# Minibinder design review: Pilimelia terevasa guanylate kinase

The target is guanylate kinase from Pilimelia terevasa.

Target sequence: MPALVLYGAPAAGKDTVTDALKRISPRYSLFPRLKVGPGKTAGYRMSSEAAIEALRAAKEIVWENRRYAALYAIDRPMLDMMLTKGNIPILHMGQPEGIEAVVRHVGPKRCVVVHLWCARVEAIRRLKLRDSVSVAARLKAWDDTPEILSPCLRIDTGVTKPPVTAALIHAQMPDHRRDGALAPPMPG

Starting binder: MKELDELVKEIVKYIQNNYKNSPKPTEEEFERILEEILKVLKKLMGLSDKEVKKIRKELRKAFKKR

Folding the sequences together gives this model.
């Protein structure tokens, strides 16, 4: 089964597109990163520094990063397990190096990378509608979003609605037709 | 109507960008992709048969211009 990387800024619509994809097929599943540290726990597998170090020593960390006081990790055992069980793991990314790490692990033919973005004019309009106090700083962050070197699908979320975005992404998935014909019915 | 025209423009842009750096799809490949997209859009957006027919027609036209 393929993996799906959604790259883009936090306001790029990654969560909304993830929800739309899940409505197409139950095989789409947000990858539950390992997390060490404070903050939100929902959607994560809470872990410890010692457990992360053991995974590092075993070379079983695909990608890790720190944000503020928390460490986040994509571990090989969970990613491989999801792919083997026929899920399509969705990995939200804000750094190109993380994309490269996932693609290296899964293989470029089994990984779909989508760059969710919007035109600068749309970014300005959205920022002014929400909060004009820090528009310049947020535009700088938008302007600093790196170009992706790997092959990717680019979708302008400023004009493309989440159902359309999800449909376009789904059409790129190699095995999207197989999710309805898999395991025998489960009891009760 | 204006929302449907915007939808068609975005799908055309997607197809053009997706195949810009790779071999162009054959007519068979294009038709397969088109029907997959339309099936999902009909389900998720509640499109009528008339709306699906219009989208299909416009996408075929855009493909032939490539």
């Amino acid at each position: 089964m393929p993996a799906l990387v959604l790259y883009g800024a936090p306001a790029a619509g990654k969560d909304t597109v993830t929800d739309a994809l899940k409505r197409i097929s139950p095989r789409y599943s947000l990858f539950p990163r390992l997390k060490v540290g404070p903050g939100k726990t929902a959607g994560y597998r809470m872990s410890s520094e010692a457990a992360i170090e053991a995974l590092r020593a075993a070379k079983e960390i695909v990608w890790e990063n720190r944000r503020y006081a928390a460490l986040y990790a994509i571990d090989r055992p969970m990613l491989d397990m999801m792919l083997t069980k026929g899920n399509i793991p969705i990995l939200h990314m804000g750094q190109p190096e993380g994309i490269e790490a996932v693609v290296r692990h899964v293989g470029p033919k089994r990984c779909v990378v989508v760059h969710l973005w919007c035109a600068r004019v749309e970014a300005i309009r959205r920022l002014k509608l929400r909060d004009s106090v820090s528009v310049a700083a947020r535009l700088k962050a938008w302007d600093d979003t790196p170009e992706i070197l790997s092959p990717c699908l680019r979708i302008d979320t400023g004009v493309t609605k989440p159902p359309v975005t999800a449909a376009l992404i789904h059409a790129q998935m190699p095995d999207h037709r197989r999710d309805g014909a898999l395991a025998p019915p489960m009891p009760g | 109507m204006k929302e449907l025209d915007e939808l068609v423009k975005e799908i055309v842009k997607y197809i053009q960008n997706n195949y810009k750096n790779s071999p162009k799809p054959t007519e068979e490949e294009f038709e397969r992709i088109l029907e997959e997209i339309l099936k999902v859009l009909k389900k998720l957006m509640g499109l009528s048969d008339k709306e699906v027919k219009k989208i299909r027609k416009e996408l075929r036209k855009a493909f032939k211009k490539r």

All structures and binding effects here are computed, not measured, and may be mistaken.

## The start of helix 1 and the leucines of helix 2

The first candidate carries E3Y, replacing a glutamate in binder helix 1 that has no stable contact with the target. Predicted binding is essentially unchanged, and the starting binder stays. The tyrosine cannot be placed reliably, so there is no structural explanation.

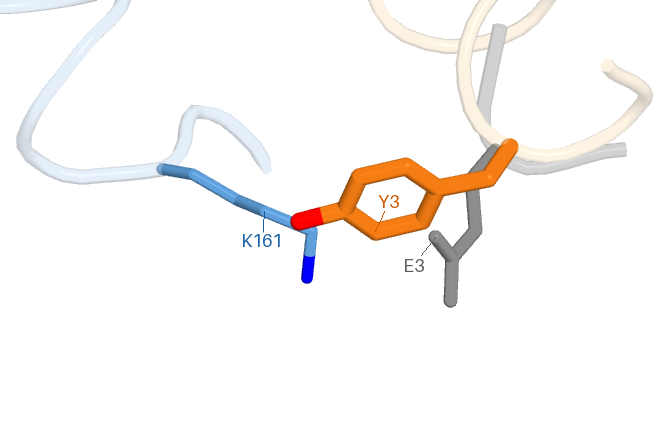
E3Y near target K161, with the old side chain in gray, the new one in orange and target residues in blue. Each close-up shows one of several predicted models, with close polar atoms joined by dashes; some don't hold up in repeat predictions, and the text doesn't count them.

The next candidate is E10F+L44Y. Binder E10 grazes target V159 and T160, while L44, on helix 2, rests against target R23, I24 and P163. Predicted affinity falls, and neither swap is kept. The modelled arrangement is uncertain. The aromatic rings may be too bulky, but either swap could be responsible.

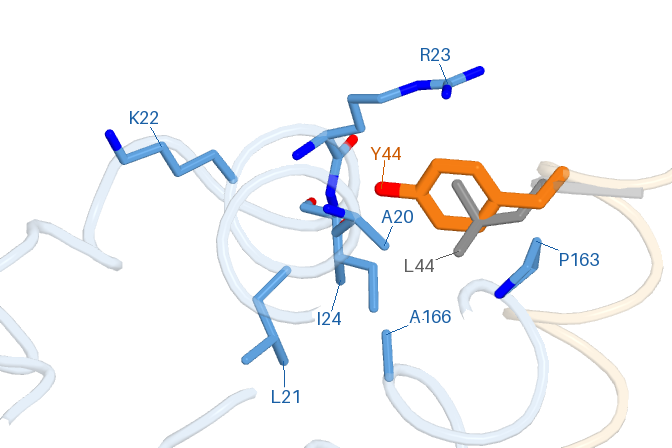
L44Y overlaid on the earlier design's pose, with target A20, L21, K22, R23, I24, P163 and A166.

L41Q changes a helix 2 leucine that lies against target V164 and A167. Predicted binding is reduced, so leucine stays. Although the glutamine's position is unclear, a polar amide probably makes a poor partner for these nonpolar side chains, which offer it no hydrogen bonds.

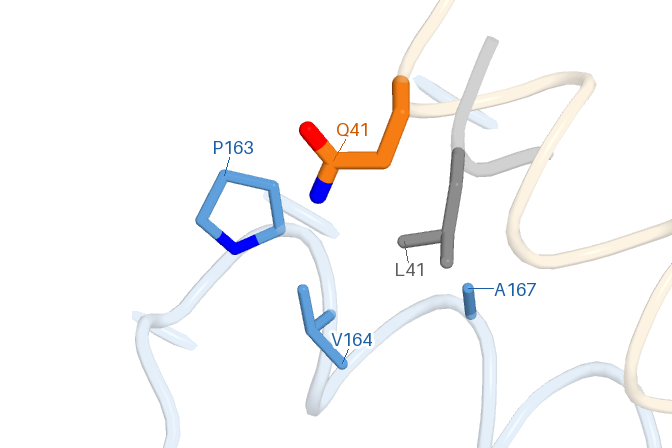
L41Q beside target P163, V164 and A167.

## Helix 1 beside target V159 and V164

E10Q puts a neutral amide in place of the binder glutamate that skims target V159 and T160. Predicted affinity rises, making this the best design so far. Q10 forms a hydrogen bond to the backbone of target V159, and binder N18 gains contact with target L153. Unlike a charged glutamate, glutamine can donate a hydrogen bond, which may suit it to this target loop.

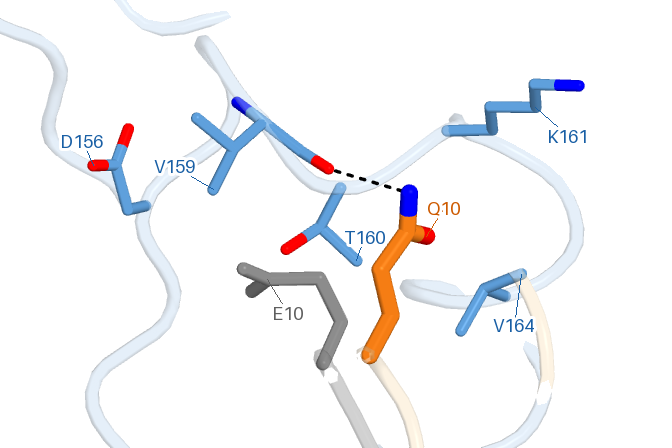
E10Q with target D156, V159, T160, K161 and V164.

On that background, L7I exchanges the binder leucine touching target V164 for its isomer. Predicted affinity increases sharply, and the swap is carried forward with E10Q. I7 still meets V164, while binder Q10 now lies against target V159 and binder N18 loses target L153. Isoleucine branches closer to the backbone and may seat the helix more snugly, though these small contact changes hardly explain so large a gain.

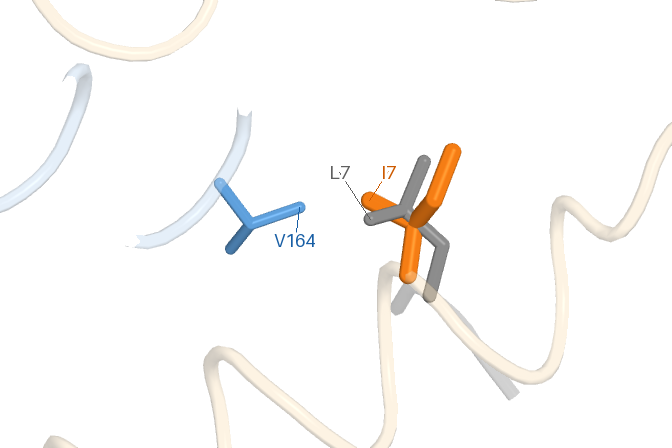
L7I next to target V164.

## Helix 2 across the target's helices

L41K places a lysine where the binder's leucine meets target V164 and A167. Predicted affinity falls steeply relative to the best design so far, and the swap is dropped. No dependable pose emerges. As with glutamine, the likely cost is losing a hydrophobic contact, here perhaps compounded by burying a charge.

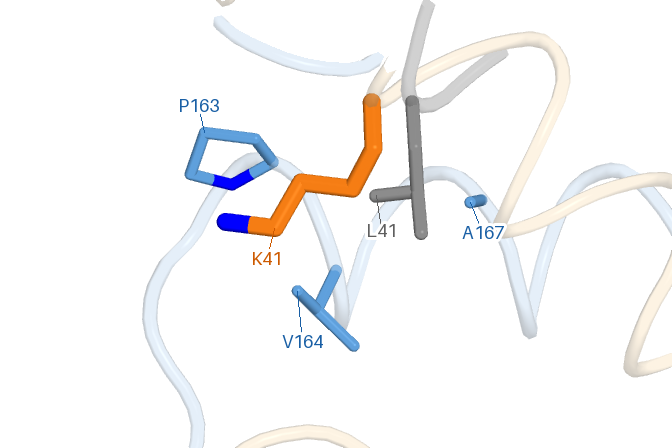
L41K with target P163, V164 and A167.

Binder K43 hydrogen-bonds to the backbone of target I24, and the next candidate tries K43V. Predicted binding is reduced, so lysine is retained. Valine loses the bond and only brushes target R23. It is probably too short to offer much in exchange.

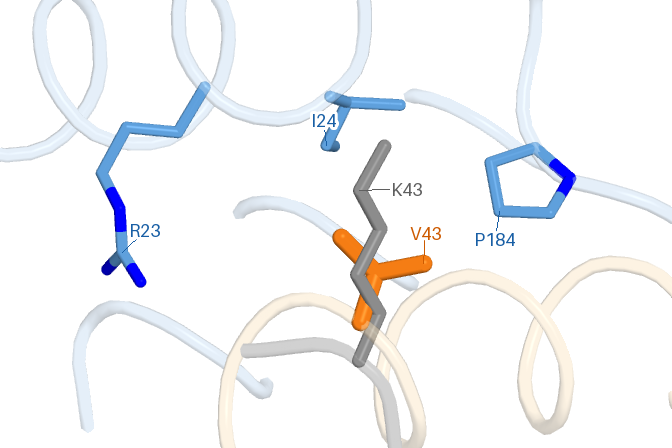
K43V near target R23, I24 and P184.

K43M replaces the same hydrogen-bonding lysine with methionine. Predicted affinity holds about level, and the best design so far stands. M43 leans on target I24, while a salt bridge between binder E3 and target K161 disappears. Set beside valine, this suggests that a long side chain can make up for the hydrogen bond through nonpolar contact.

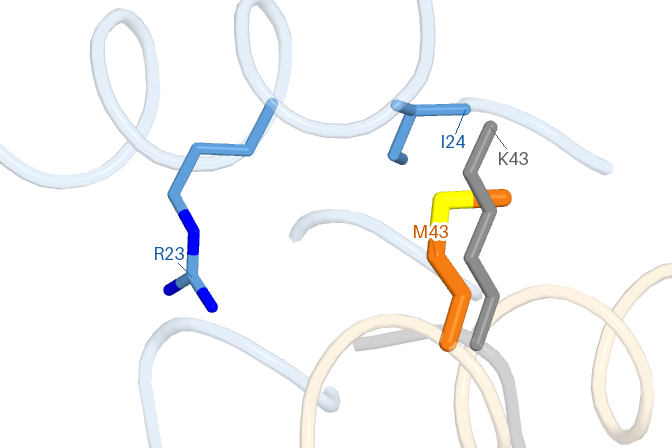
K43M beside target R23 and I24.

L44D alters the binder leucine that nestles among target R23, I24 and P163 and hydrogen-bonds through its own backbone to R23. Predicted affinity decreases, and the candidate is set aside. Aspartate makes only glancing contact with R23 and P163. The binder also loses the E3 salt bridge, Q10's packing against target V159 and K43's bond to target I24. Even with an arginine nearby, the site seems to favor leucine's nonpolar surface over a short acid.

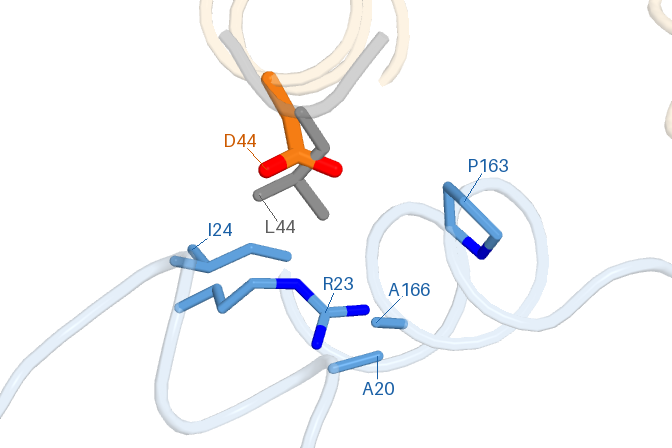
L44D among target A20, R23, I24, P163 and A166.

## The surface around target L168 and A171

Y14F+E29A changes both binder helices 1 and 2. Y14 lies against target I155 and L168 and hydrogen-bonds to target Q172, whereas E29 has no lasting target contact. Predicted binding is greatly improved, and both swaps join L7I and E10Q in the best design so far.

F14 contacts target L153 as well as I155 and L168, and A29 remains off the interface. Binder I11 now meets target L168, binder N18 regains target L153, and binder Y19 takes over the bond to target Q172, although binder E36 loses contact with target A171. Removing the hydroxyl may let the ring settle into this hydrophobic patch, and alanine may stabilize helix 2. Neither swap is tested alone, so the credit cannot be divided.

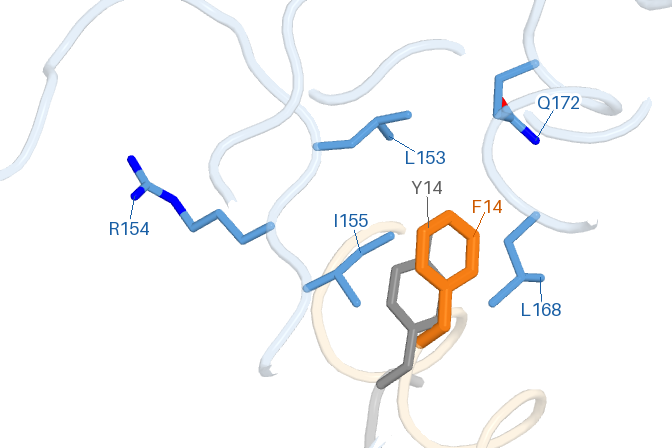
Y14F with target L153, R154, I155, L168 and Q172.

In I33M+I55L, the first swap replaces an isoleucine touching target A181 and L182, and the second a helix 3 residue with no persistent target contact. Predicted affinity shows no clear change, and neither is adopted. M33 lightly touches target A171 and Q172 instead, and L55 still has no partner on the target. Position 33 may therefore tolerate some variation in nonpolar shape.

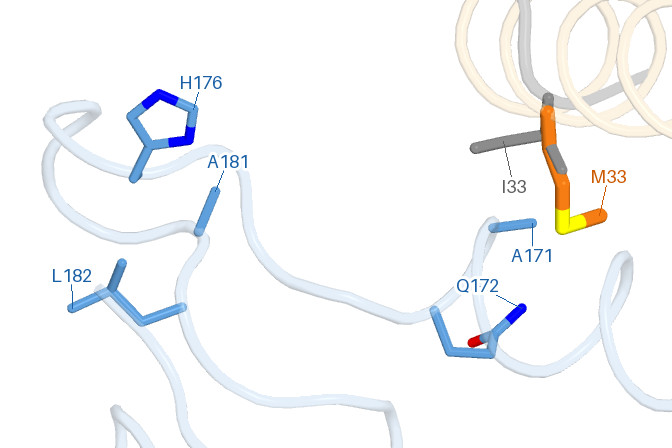
I33M near target A171, Q172, H176, A181 and L182.

I37V trims a carbon from the binder isoleucine that contacts target A171. Predicted affinity falls, so isoleucine remains. Valine sits against target A167 and L168 instead, and the hydrogen bonds from binder Y19 to target Q172 and binder K43 to target I24 are lost. The smaller side chain may change how helix 2 sits, disturbing contacts farther away.

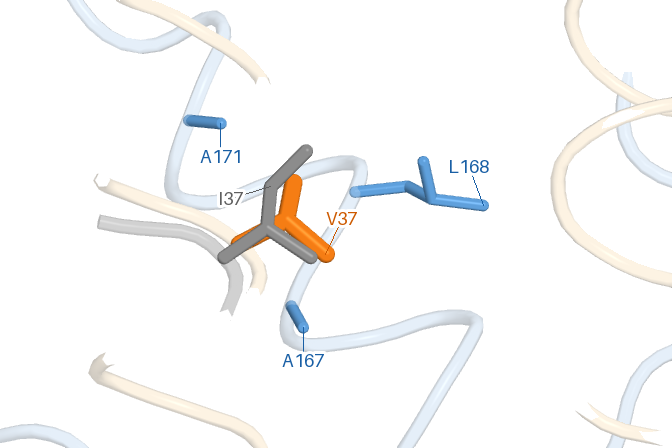
I37V beside target A167, L168 and A171.

## Binder Y19 and the neighboring loop

Y19L+L41D changes separate parts of the interface. Binder Y19 touches target L153, L182 and A183 and bonds to Q172, while binder L41 covers target V164 and A167. Predicted binding is greatly reduced, and the pair is discarded. Neither new residue can be located with confidence. The other polar swaps at position 41 make aspartate the likelier cause, but Y19L may contribute.

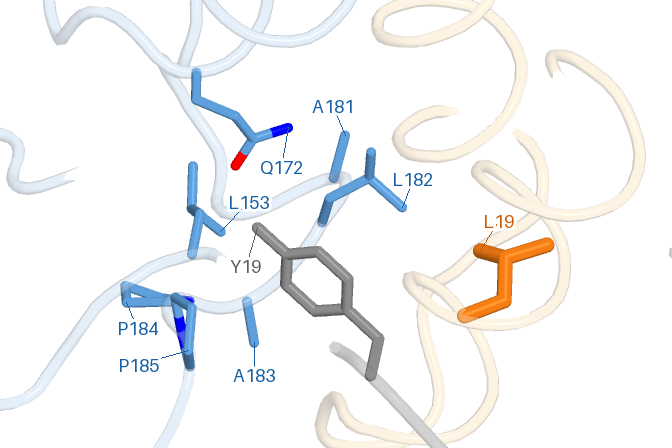
Y19L overlaid on the earlier design's pose, with target L153, Q172, A181, L182, A183, P184 and P185.

P25A replaces a proline in the loop between binder helices 1 and 2, which makes no sustained contact with the target. Predicted affinity decreases sharply, and proline is kept. Alanine makes no such contact either, but the binder shifts. Its E36 and I37 gain contact with target A171 and L168, respectively, while its Y19, K43 and L44 lose their hydrogen bonds to target Q172, I24 and R23. Proline's restricted backbone plausibly helps hold the helices in register.

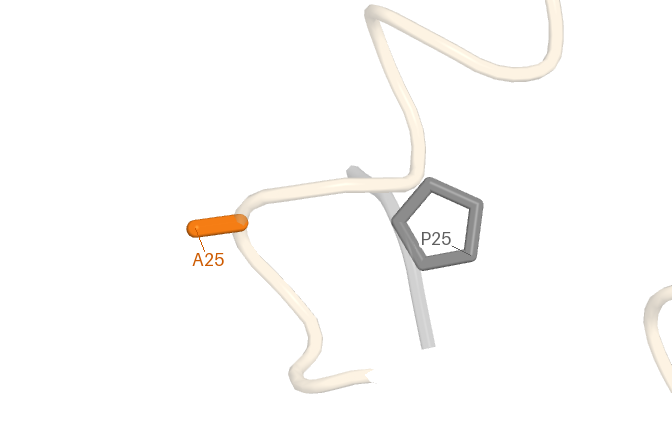
P25A with the old binder overlaid on the new pose and no target residue near enough to draw.

Y19F+F30S removes the hydroxyl from the binder tyrosine that bonds to target Q172 and touches L153, L182 and A183, and also replaces a phenylalanine with no regular target contact. Predicted binding is about the same, so the best design so far is retained. F19 meets target L153 and P187 without the hydrogen bond, and S30 stays off the interface. The bond may be dispensable when a ring remains, although the two swaps could offset each other.

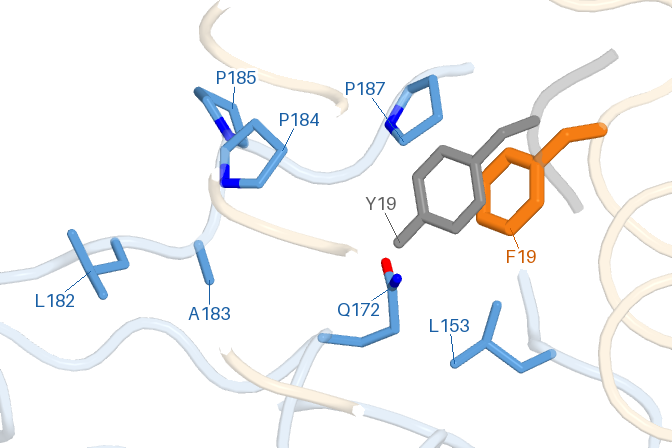
Y19F with target L153, Q172, L182, A183, P184, P185 and P187.

## The whole interface

The best design overall is L7I+E10Q+Y14F+E29A. Its predicted binding is much improved over the start, and its interface is modelled with confidence.

Final binder: MKELDEIVKQIVKFIQNNYKNSPKPTEEAFERILEEILKVLKKLMGLSDKEVKKIRKELRKAFKKR

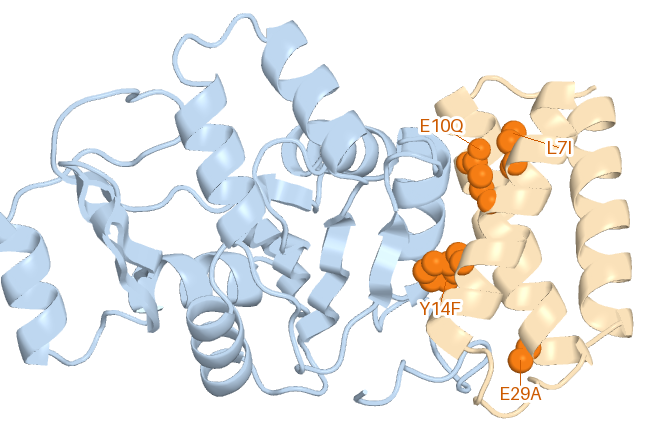
The final complex, with the target in pale blue, the binder in pale orange and side chains that differ from the start as orange spheres.

The predictions favor a hydrophobic face spanning two binder helices, bordered by hydrogen bonds. On helix 1, that means isoleucine at 7 against target V164, with I11 against target L168. Phenylalanine at 14, favored together with A29, covers target L153, I155 and L168, and an aromatic residue at 19 extends the contact around L153. Position 10 favors neutral glutamine, which in the final model bonds to the backbone of target K161, while binder N18 bonds to that of target R154.

On helix 2, the predictions favor sizeable aliphatic side chains: I37 against target A171, L41 against target V164 and A167, and L44 against target R23, I24 and P163. Binder I33, V40 and M45 complete this face, and binder E36 bonds to target H176, although positions 36, 40 and 45 are untested. Position 43 appears to need enough length to reach target I24, which lysine and methionine both supply.

The models argue most consistently against polar or charged residues at binder position 41. They also disfavor aspartate at 44, valine at 37 or 43, and the aromatic pair E10F+L44Y. Finally, they favor keeping binder P25, whose replacement costs a great deal of predicted affinity even though it lies outside the interface.